Redesigning a minibinder against a bacterial nucleotide hydrolase

The target was the bacterial putative 2'-deoxynucleoside 5'-phosphate N-hydrolase 1.

Its sequence was: MNKKVYFAGSIRGGRVDAALYQRIIEYIKKTDDVLTEHIGDLSLSVLEQGRDKDALIYEQDTAWLRECDVLIAECTCPSLGVGYELAYAEKYEKPCHIFYDKNKAELSAMLTGDSYFNIHPYEKEEDIYPILDSILK

The binder started as: GLSPEERENARRIEEVQERLIEAVKVVNRMRASAKRAGAYTPEEKEYAALFERALSLLGRILRKPSPELFDQLNETLDQMAAIV

The predicted pose of the binder on its target:
């Protein structure tokens, strides 16, 4: 049975980060469902409605966090949103796996100091995929 | 660029999101009221359950839109409107 995966990554990371996220998402989709598969494509564009759109985004994202079987985060580019999502997932006892490029970033102690999180430093993108296989089997 | 089908689906998504934005306002009022009262009323429980269904349907539409999913979401939103 397919797992429901919540993929989390920084939406401010630019084209390089978006391309990496998409490759990870497409890899996961070979075997499982990614609830957040359109990360970076999430549109706020259609109606310019003050803060009301934010509330819907929050409700949708937190509903996906409650629905998911596992959270997979790419944290090389720091994001307040990803940090919030990780804390939310921990509250709902969802397994969390954090990837980051150890040549480019150091994670906050708020992540590395929390033994609940499964943290996976990597050196090359290719290192990610065997770890994902182990997580998703 | 988007195909014509993708543009039409984007338009339909915007329409249901607009309805959901109004529903979030209702849910937030219910949450504030329930915090003071210590519980939801039966009508508020029904509304909250329909709201969760609506979000699940929106999530499915965002991944793979279909006319059937849009119909189900609009029906769910109609049921919510009938409560309030």
């Amino acid at each position: 049975m397919n797992k429901k995966v919540y993929f989390a990554g920084s939406i401010r990371g630019g084209r390089v980060d978006a391309a990496l996220y998409q490759r990870i998402i497409e890899y996961i989709k070979k075997t499982d469902d990614v609830l957040t598969e359109h990360i970076g494509d999430l549109s706020l564009s259609v109606l310019e409605q003050g803060r009301d759109k934010d509330a819907l985004i929050y409700e949708q994202d937190t509903a996906w966090l409650r629905e998911c079987d596992v959270l997979i985060a790419e944290c090389t580019c720091p994001s307040l949103g990803v940090g919030y999502e990780l804390a939310y997932a921990e509250k709902y006892e969802k397994p969390c796996h954090i990837f980051y490029d150890k040549n480019k970033a150091e994670l906050s102690a708020m992540l590395t100091g929390d033994s609940y999180f499964n943290i996976h430093p990597y050196e090359k993108e290719e290192d990610i995929y065997p770890i994902l296989d182990s997580i998703l089997k | 660029g988007l195909s014509p089908e993708e543009r039409e689906n984007a338009r339909r998504i915007e329409e249901v999101q607009e309805r959901l934005i109004e529903a979030v306002k209702v849910v937030n009022r219910m949450r504030a009221s329930a915090k003071r009262a210590g519980a939801y009323t039966p009508e508020e429980k029904e509304y909250a359950a329909l709201f969760e269904r609506a979000l699940s349907l929106l999530g499915r539409i965002l991944r793979k839109p279909s006319p059937e999913l849009f119909d189900q979401l609009n029906e769910t939103l109609d049921q919510m409107a009938a409560i309030v």

All the structures and binding outcomes described here came from computation, and none was measured.

The first step was the replacement p.Glu18Asp in the binder, and it was computed to be neutral. Position 18, in the first helix, made no lasting contact with the target as either glutamate or aspartate. Shortening the side chain while keeping its charge apparently mattered little, and the starting design remained the baseline.

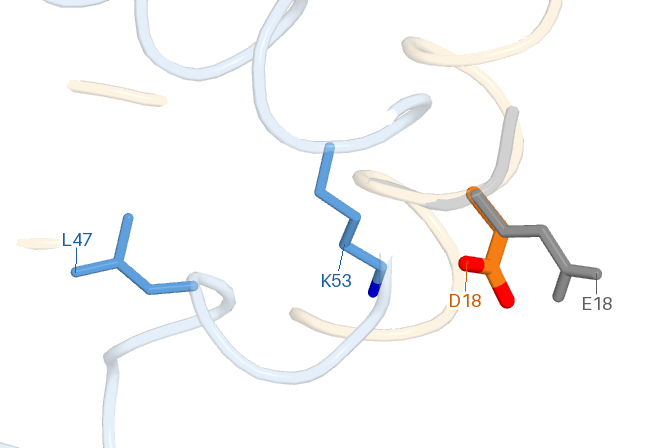
The replacement p.Glu18Asp is shown with the old side chain in gray, the new one in orange, and target Leu47 and Lys53 in blue. Each close-up shows one of several predicted models, with close polar atoms joined by dashes; the discussion ignores those that don't recur across predictions.

The second step combined p.Leu20Tyr, p.Lys25Arg and p.Glu52Tyr, and was computed to be strongly unfavorable. Binder Leu20 had rested against target Leu56, and binder Glu52, in the second helix, had formed a salt bridge with target Arg66. Lys25 had no regular partner. The variant could not be placed reliably on the target, so a lost charge pair and crowding at position 20 were only possible explanations. It was discarded.

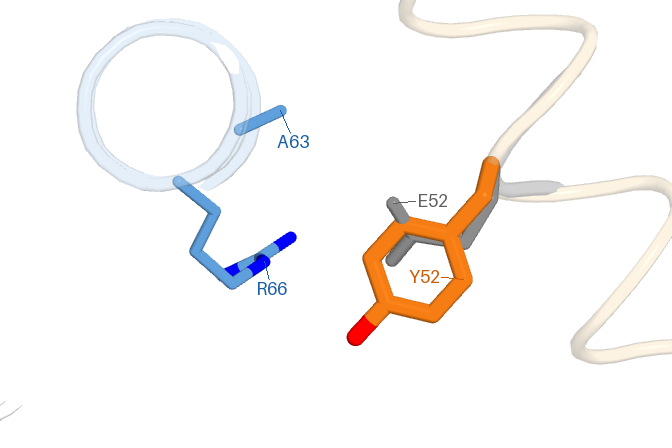
Here p.Glu52Tyr appears near target Ala63 and Arg66, with the variant superimposed on the baseline's pose.

Next came p.Val24Ile, p.Glu44Gln and p.Lys45Glu, together computed to be favorable. In the binder's first helix, Ile24 lay against target Ala55, Leu56 and Glu59, just as valine had. Its extra carbon may have filled that space better. Positions 44 and 45 had no persistent target contacts, but their charges changed, so the credit could not go to isoleucine alone. All three replacements entered the baseline.

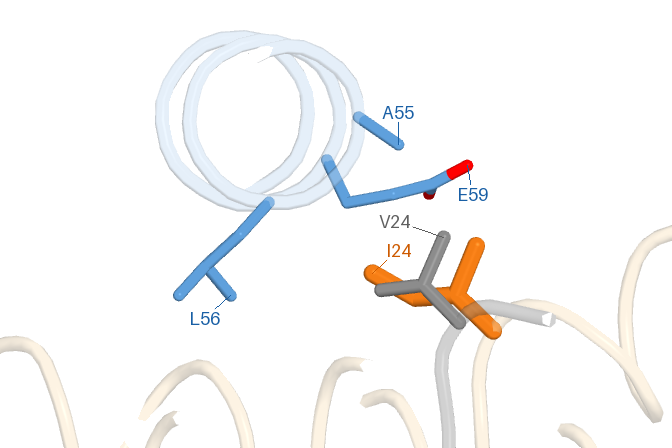
Target Ala55, Leu56 and Glu59 are drawn around p.Val24Ile.

Step four, p.Leu58Asn alone, was computed to be favorable. Leucine at this position in the binder's second helix had only grazed target Leu56 and Gln60, whereas asparagine made a hydrogen bond to Gln60. Side-chain amides can both donate and accept hydrogen bonds, which probably made asparagine a better partner for glutamine than a loosely fitting hydrocarbon. Asn58 was carried forward.

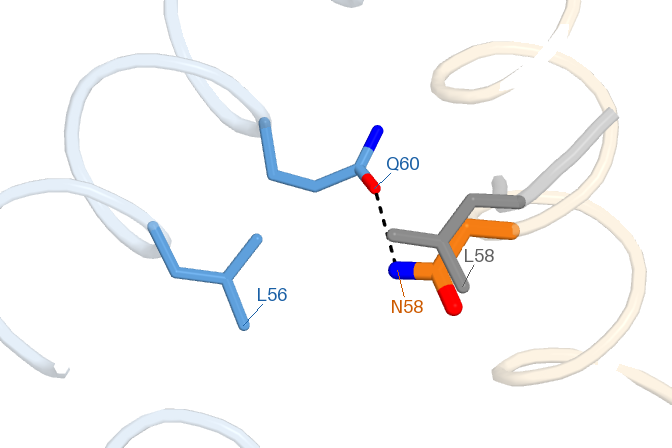
The replacement p.Leu58Asn is seen beside target Leu56 and Gln60.

In step five, p.Gln17Arg, p.Ile21Leu and p.Leu55Tyr were computed to be highly unfavorable. Binder Gln17 had hydrogen-bonded to target Lys53, and arginine put a positive charge beside that lysine instead. Leu21 kept the contacts of isoleucine. Binder Tyr55 lay against target Leu56, Glu59 and Gln60 but gave up Ala63, while binder Leu20 lost target Leu56. Repulsion and disturbed packing plausibly outweighed new contacts elsewhere with target Gln60 and Val34. The baseline stood.

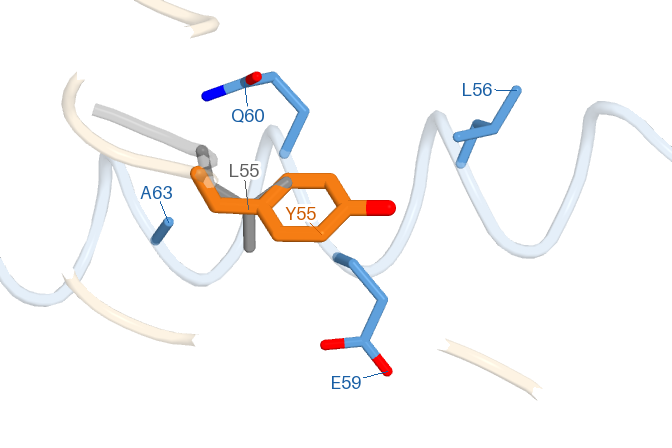
This view shows p.Leu55Tyr with target Leu56, Glu59, Gln60 and Ala63.

The sixth step brought p.Glu52Tyr, p.Leu55Pro and p.Leu62Val, a set computed to be very unfavorable and not kept. In the baseline, binder Glu52 paired with target Arg66, binder Leu55 lay on target Glu59 and Ala63, and binder Leu62 met target Trp64. No dependable arrangement emerged for the variant. Proline lacks the backbone hydrogen a helix needs and may have distorted the second helix, although all three contact sites had changed at once.

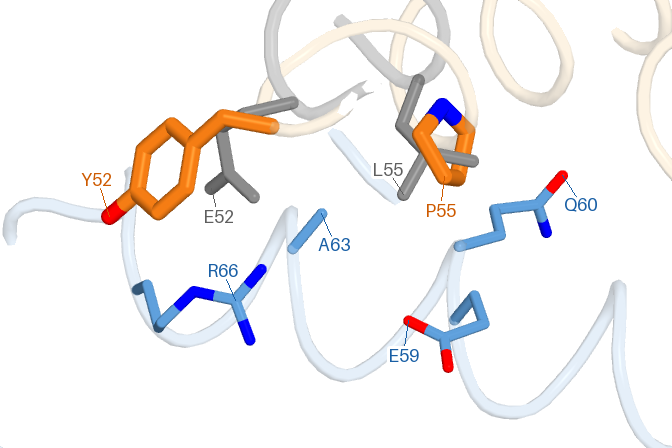
The replacements p.Leu55Pro and p.Glu52Tyr are shown with target Glu59, Gln60, Ala63 and Arg66.

For p.Ile21Tyr, p.Leu55Thr and p.Arg63Met, the seventh step, the computed effect was strongly unfavorable. Binder Tyr21 added target Arg51 and Lys53 to its neighbors, and hydrogen bonds appeared from binder Ser56 and Gly59 to target Glu67 and Gln60. However, Thr55 lost the packing on target Glu59 and Ala63, and Met63 kept target Leu35 but lost Glu37. The losses presumably cost more than the additions returned, and the set was dropped.

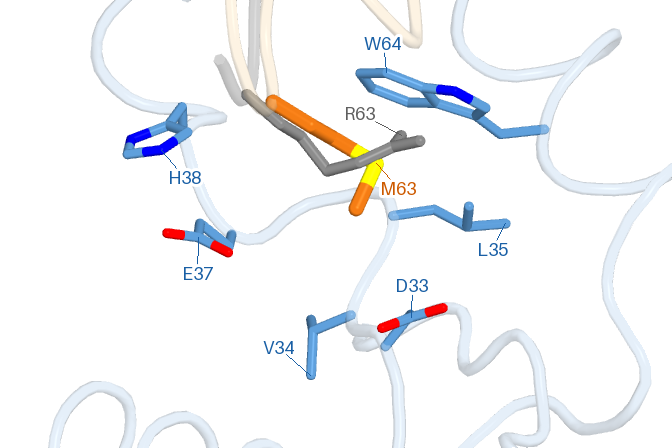
Target Asp33, Val34, Leu35, Glu37, His38 and Trp64 are drawn near p.Arg63Met.

Step eight, p.Arg7Gln, was computed to make essentially no difference. This position near the start of the binder's first helix engaged the target with neither side chain, which probably explained why its charge was dispensable. The baseline kept Arg7.

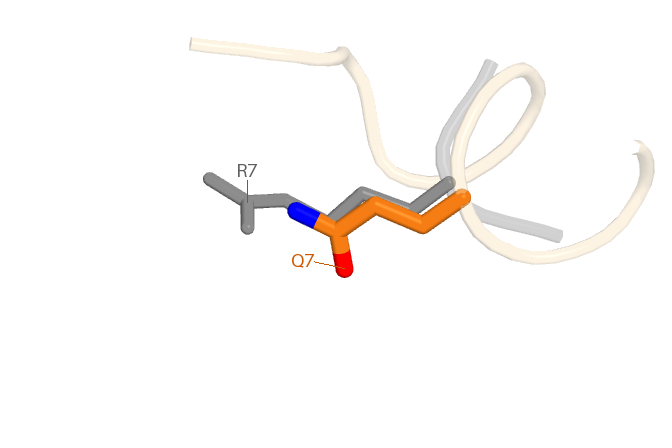
The replacement p.Arg7Gln is shown, with no target residue near enough to draw.

The ninth step joined p.Ile24Met, p.Arg31Tyr and p.Gly59Phe, and was computed to be unfavorable by a wide margin. Binder Ile24 had sat against target Ala55, Leu56 and Glu59, and binder Arg31 had formed a salt bridge with that glutamate, which tyrosine could not replace. Binder Gly59 had skimmed target Gln60 and Trp64, perhaps leaving no room for a ring. Without a trustworthy model of the complex, these remained inferences. Nothing was retained.

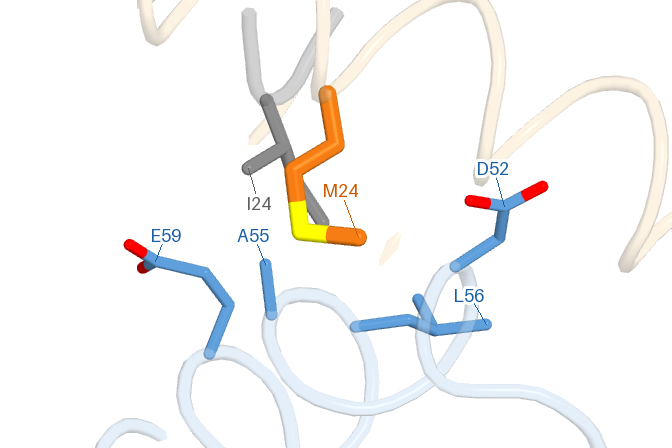
Here p.Ile24Met appears with target Asp52, Ala55, Leu56 and Glu59.

Then p.Gln17Arg, p.Leu55Tyr and p.Gly59Ala were tried together, with a sharply unfavorable computed result. The baseline had a hydrogen bond from binder Gln17 to target Lys53 and packing from binder Leu55 onto target Glu59 and Ala63, but the variant's placement was too uncertain for comparison. Sharing Arg17 and Tyr55 with step five cast suspicion on that pair without separating them. The baseline was unchanged.

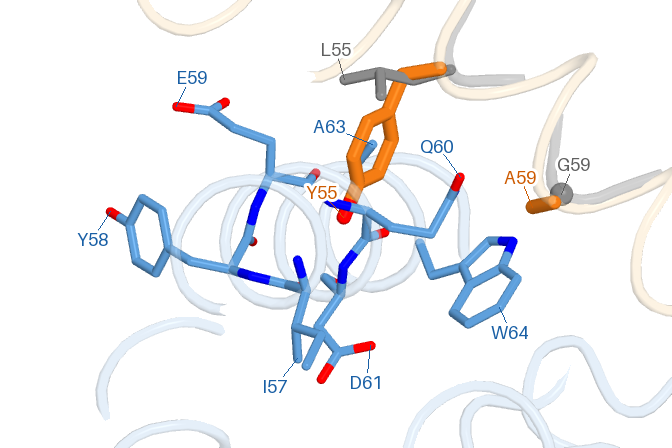
With the variant overlaid on the baseline's pose, p.Leu55Tyr and p.Gly59Ala are shown near target Glu59, Gln60, Ala63 and Trp64.

Step eleven, comprising p.Arg7Gln, p.Met30Phe and p.Asn58Leu, was computed to be unfavorable and was set aside. Binder positions 7 and 30 had no stable target contacts before or after. Returning to Leu58 exchanged the hydrogen bond with target Gln60 for glancing contact with it and Leu56. Because this reversed the isolated gain of step four, it was the likeliest cause.

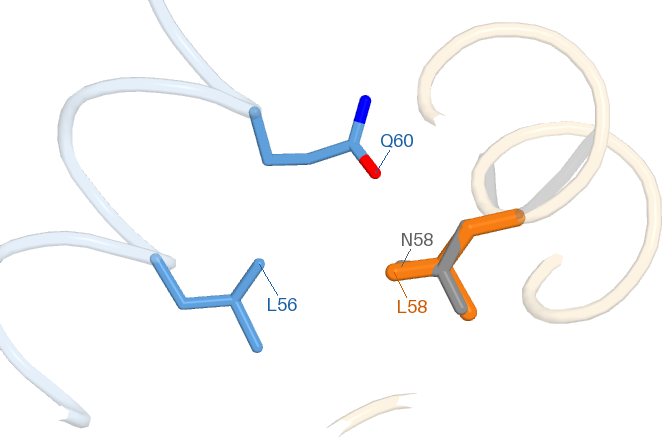
Target Leu56 and Gln60 are shown beside p.Asn58Leu.

In step twelve, the combination of p.Ser56Pro, p.Asn58Gln and p.Arg63Lys was computed to be unfavorable. Binder Gln58 preserved the hydrogen bond to target Gln60 and reached target Leu56, while binder Lys63 formed salt bridges with target Asp33 and Glu37. Yet position 63 no longer touched target Leu35, and binder Leu62 came away from target Trp64. Lost hydrophobic packing, or helix strain from Pro56, may have outweighed the new charge pairs. The set was not adopted.

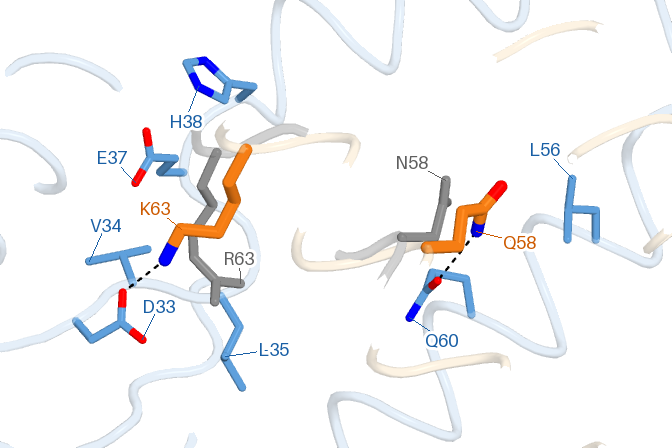
The replacements p.Arg63Lys and p.Asn58Gln appear with target residues including Asp33, Leu35, Glu37, Leu56 and Gln60.

The thirteenth step made p.Glu52Tyr, p.Leu62Ala and p.Arg63Gln, and was computed to be strongly unfavorable. Binder Tyr52 merely brushed target Arg66, where glutamate had formed a salt bridge. Ala62 lost target Trp64, and Gln63 lost the packing on target Leu35 and Glu37. New hydrogen bonds to target His38 and Val34, and a salt bridge from binder Glu14 to target Lys53, apparently could not compensate. The baseline held.

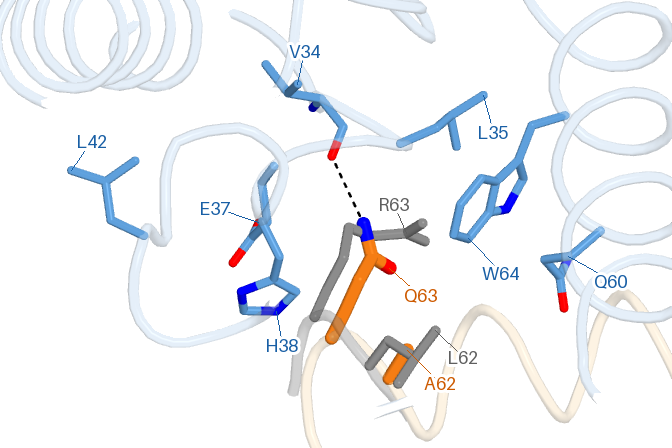
This view shows p.Arg63Gln and p.Leu62Ala among target Val34, Leu35, Glu37, His38, Leu42, Gln60 and Trp64.

Step fourteen introduced p.Ile13Lys, p.Lys25Pro and p.Met30Phe, which were computed to be favorable as a group. All lay in the binder's first helix. Lys25 had been in marginal contact with target Asp52, and none of the new residues touched the target consistently. The contacts therefore did not explain the gain, which came despite proline's usual cost in a helix. This variant became the baseline.

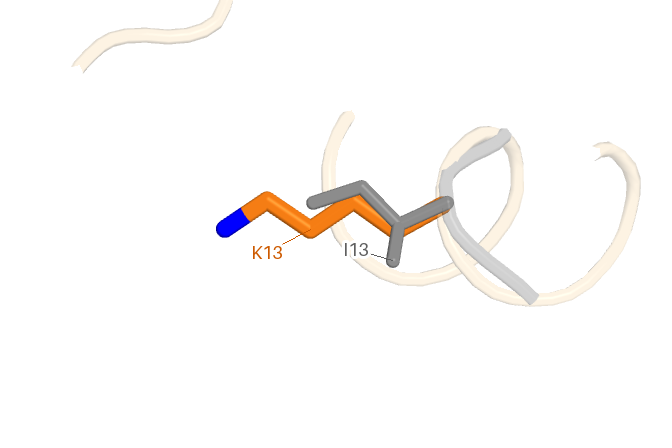
The replacement p.Ile13Lys is drawn alone, as no target residue lies close by.

With p.Ile24Val, p.Phe51Leu and p.Leu62Tyr, the fifteenth step was computed to be highly unfavorable. Binder Val24 kept target Glu59 but lost Ala55 and Leu56, and binder Leu51 scarcely reached the same glutamate, against which phenylalanine had rested. Binder Leu62 by now lay against both target Leu42 and Trp64, whereas tyrosine only grazed target His38 and Leu42. Poorer packing at all three sites probably contributed, and the variant was rejected.

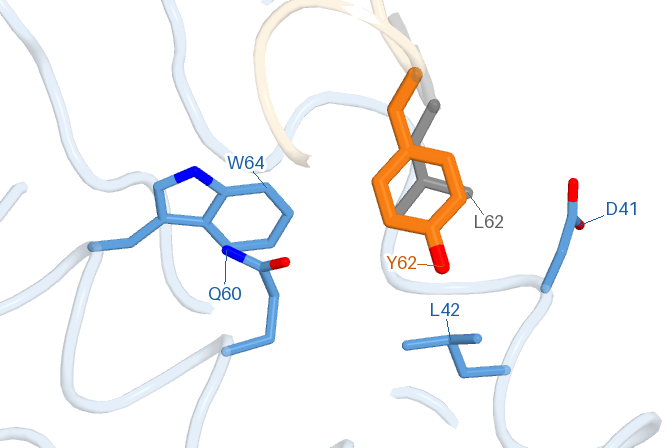
Target Asp41, Leu42, Gln60 and Trp64 are drawn around p.Leu62Tyr.

The replacements p.Glu18Met, p.Arg31His and p.Leu62Arg followed, and their computed effect was very unfavorable. Binder position 18 still had no partner. The shorter, mostly uncharged His31 lost the salt bridge to target Glu59. Binder Arg62 stayed on target Trp64 but lost Leu42, and its charge may have suited that hydrophobic patch poorly. None was carried forward.

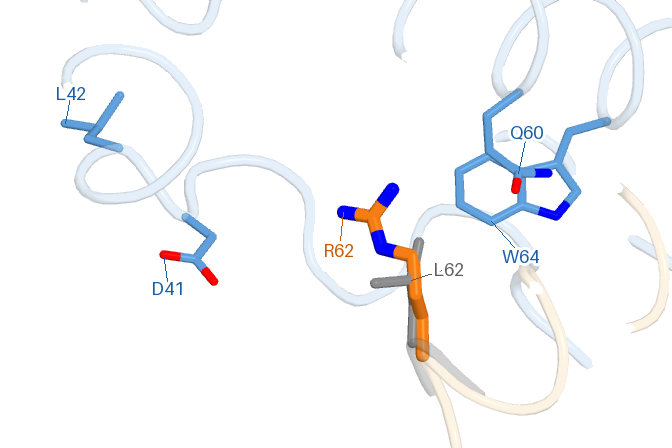
Here p.Leu62Arg is seen with target Asp41, Leu42, Gln60 and Trp64.

Step seventeen, p.Leu55Gln with p.Asn58Met and p.Leu62Val, was computed to be severely unfavorable and left the baseline as it was. No reliable bound structure was obtained. On chemical grounds, binder Gln55 put a polar group where leucine had covered target Glu59, Gln60 and Ala63. Met58 lacked the amide that had bonded to target Gln60, and Val62 may have been too short to span target Leu42 and Trp64.

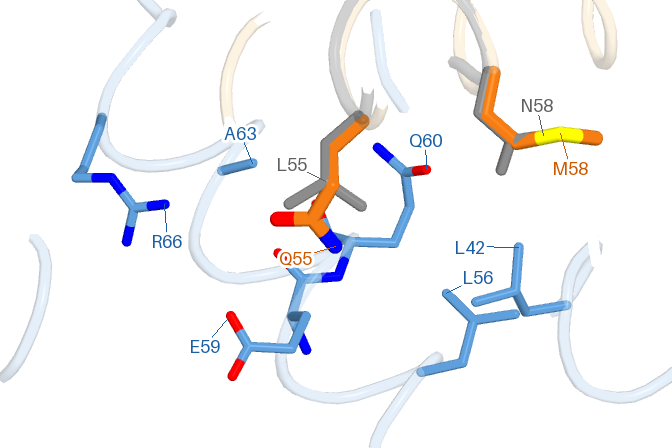
The replacements p.Leu55Gln and p.Asn58Met are placed on the baseline's pose, near target Leu56, Glu59, Gln60 and Ala63.

In step eighteen, p.Ile21Leu, p.Ser56Arg and p.Gly59Ala were computed to be strongly unfavorable. Binder Leu21 kept target Leu56 but exchanged Asp52 for Lys53. Binder Arg56 and Ala59 settled against target Glu67 and Trp64, respectively, while binder Arg63 lost target Leu35 and Glu37. The added bulk may have nudged the second helix away from that target loop. These replacements were dropped.

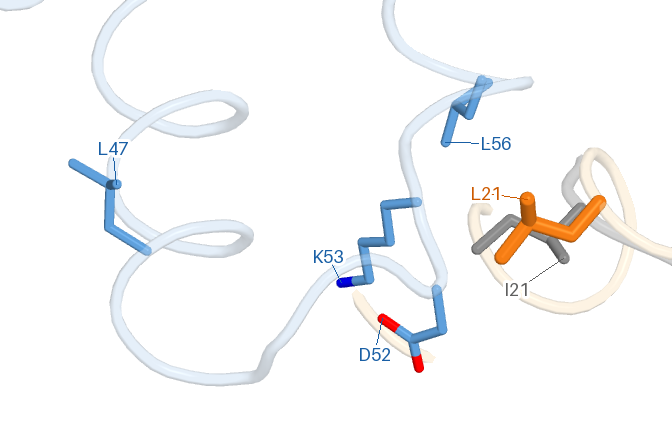
The replacement p.Ile21Leu is shown with target Leu47, Asp52, Lys53 and Leu56.

The best design was thus the baseline from step fourteen, computed to be far more favorable than the start. It carried p.Ile13Lys, p.Val24Ile, p.Lys25Pro, p.Met30Phe, p.Glu44Gln, p.Lys45Glu and p.Leu58Asn.

Its sequence was: GLSPEERENARRKEEVQERLIEAIPVVNRFRASAKRAGAYTPEQEEYAALFERALSLNGRILRKPSPELFDQLNETLDQMAAIV

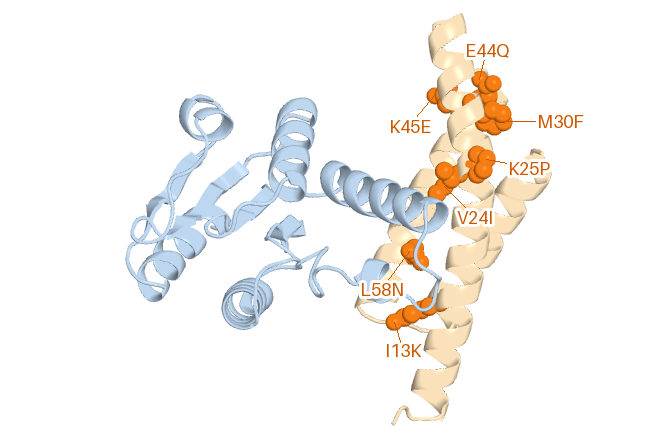
The whole final complex is shown with the target in pale blue, the binder in pale orange, and side chains that differ from the start as orange spheres.

Taken together, the predictions favored a binder that covered the target's helical surface with medium-sized hydrophobic side chains. Binder Leu20, Ile21 and Ile24, joined by Gln17, gathered around target Leu56. Binder Leu55 covered target Glu59, Gln60 and Ala63, with the aromatic Phe51 alongside, and binder Leu62 met target Leu42 and Trp64.

Around that core, the predictions favored matched polar partners: binder Arg31 for target Glu59, binder Glu52 for target Arg66, and binder Arg63 along the target loop at Leu35 and Glu37. The small amide of binder Asn58, facing target Gln60, had the clearest support, since the other preferences came from grouped replacements. The models argued against sets that broke those salt bridges, put a positive charge at binder position 17 beside target Lys53, replaced binder Leu55 or Leu62, or enlarged binder Gly59, even when new contacts appeared elsewhere.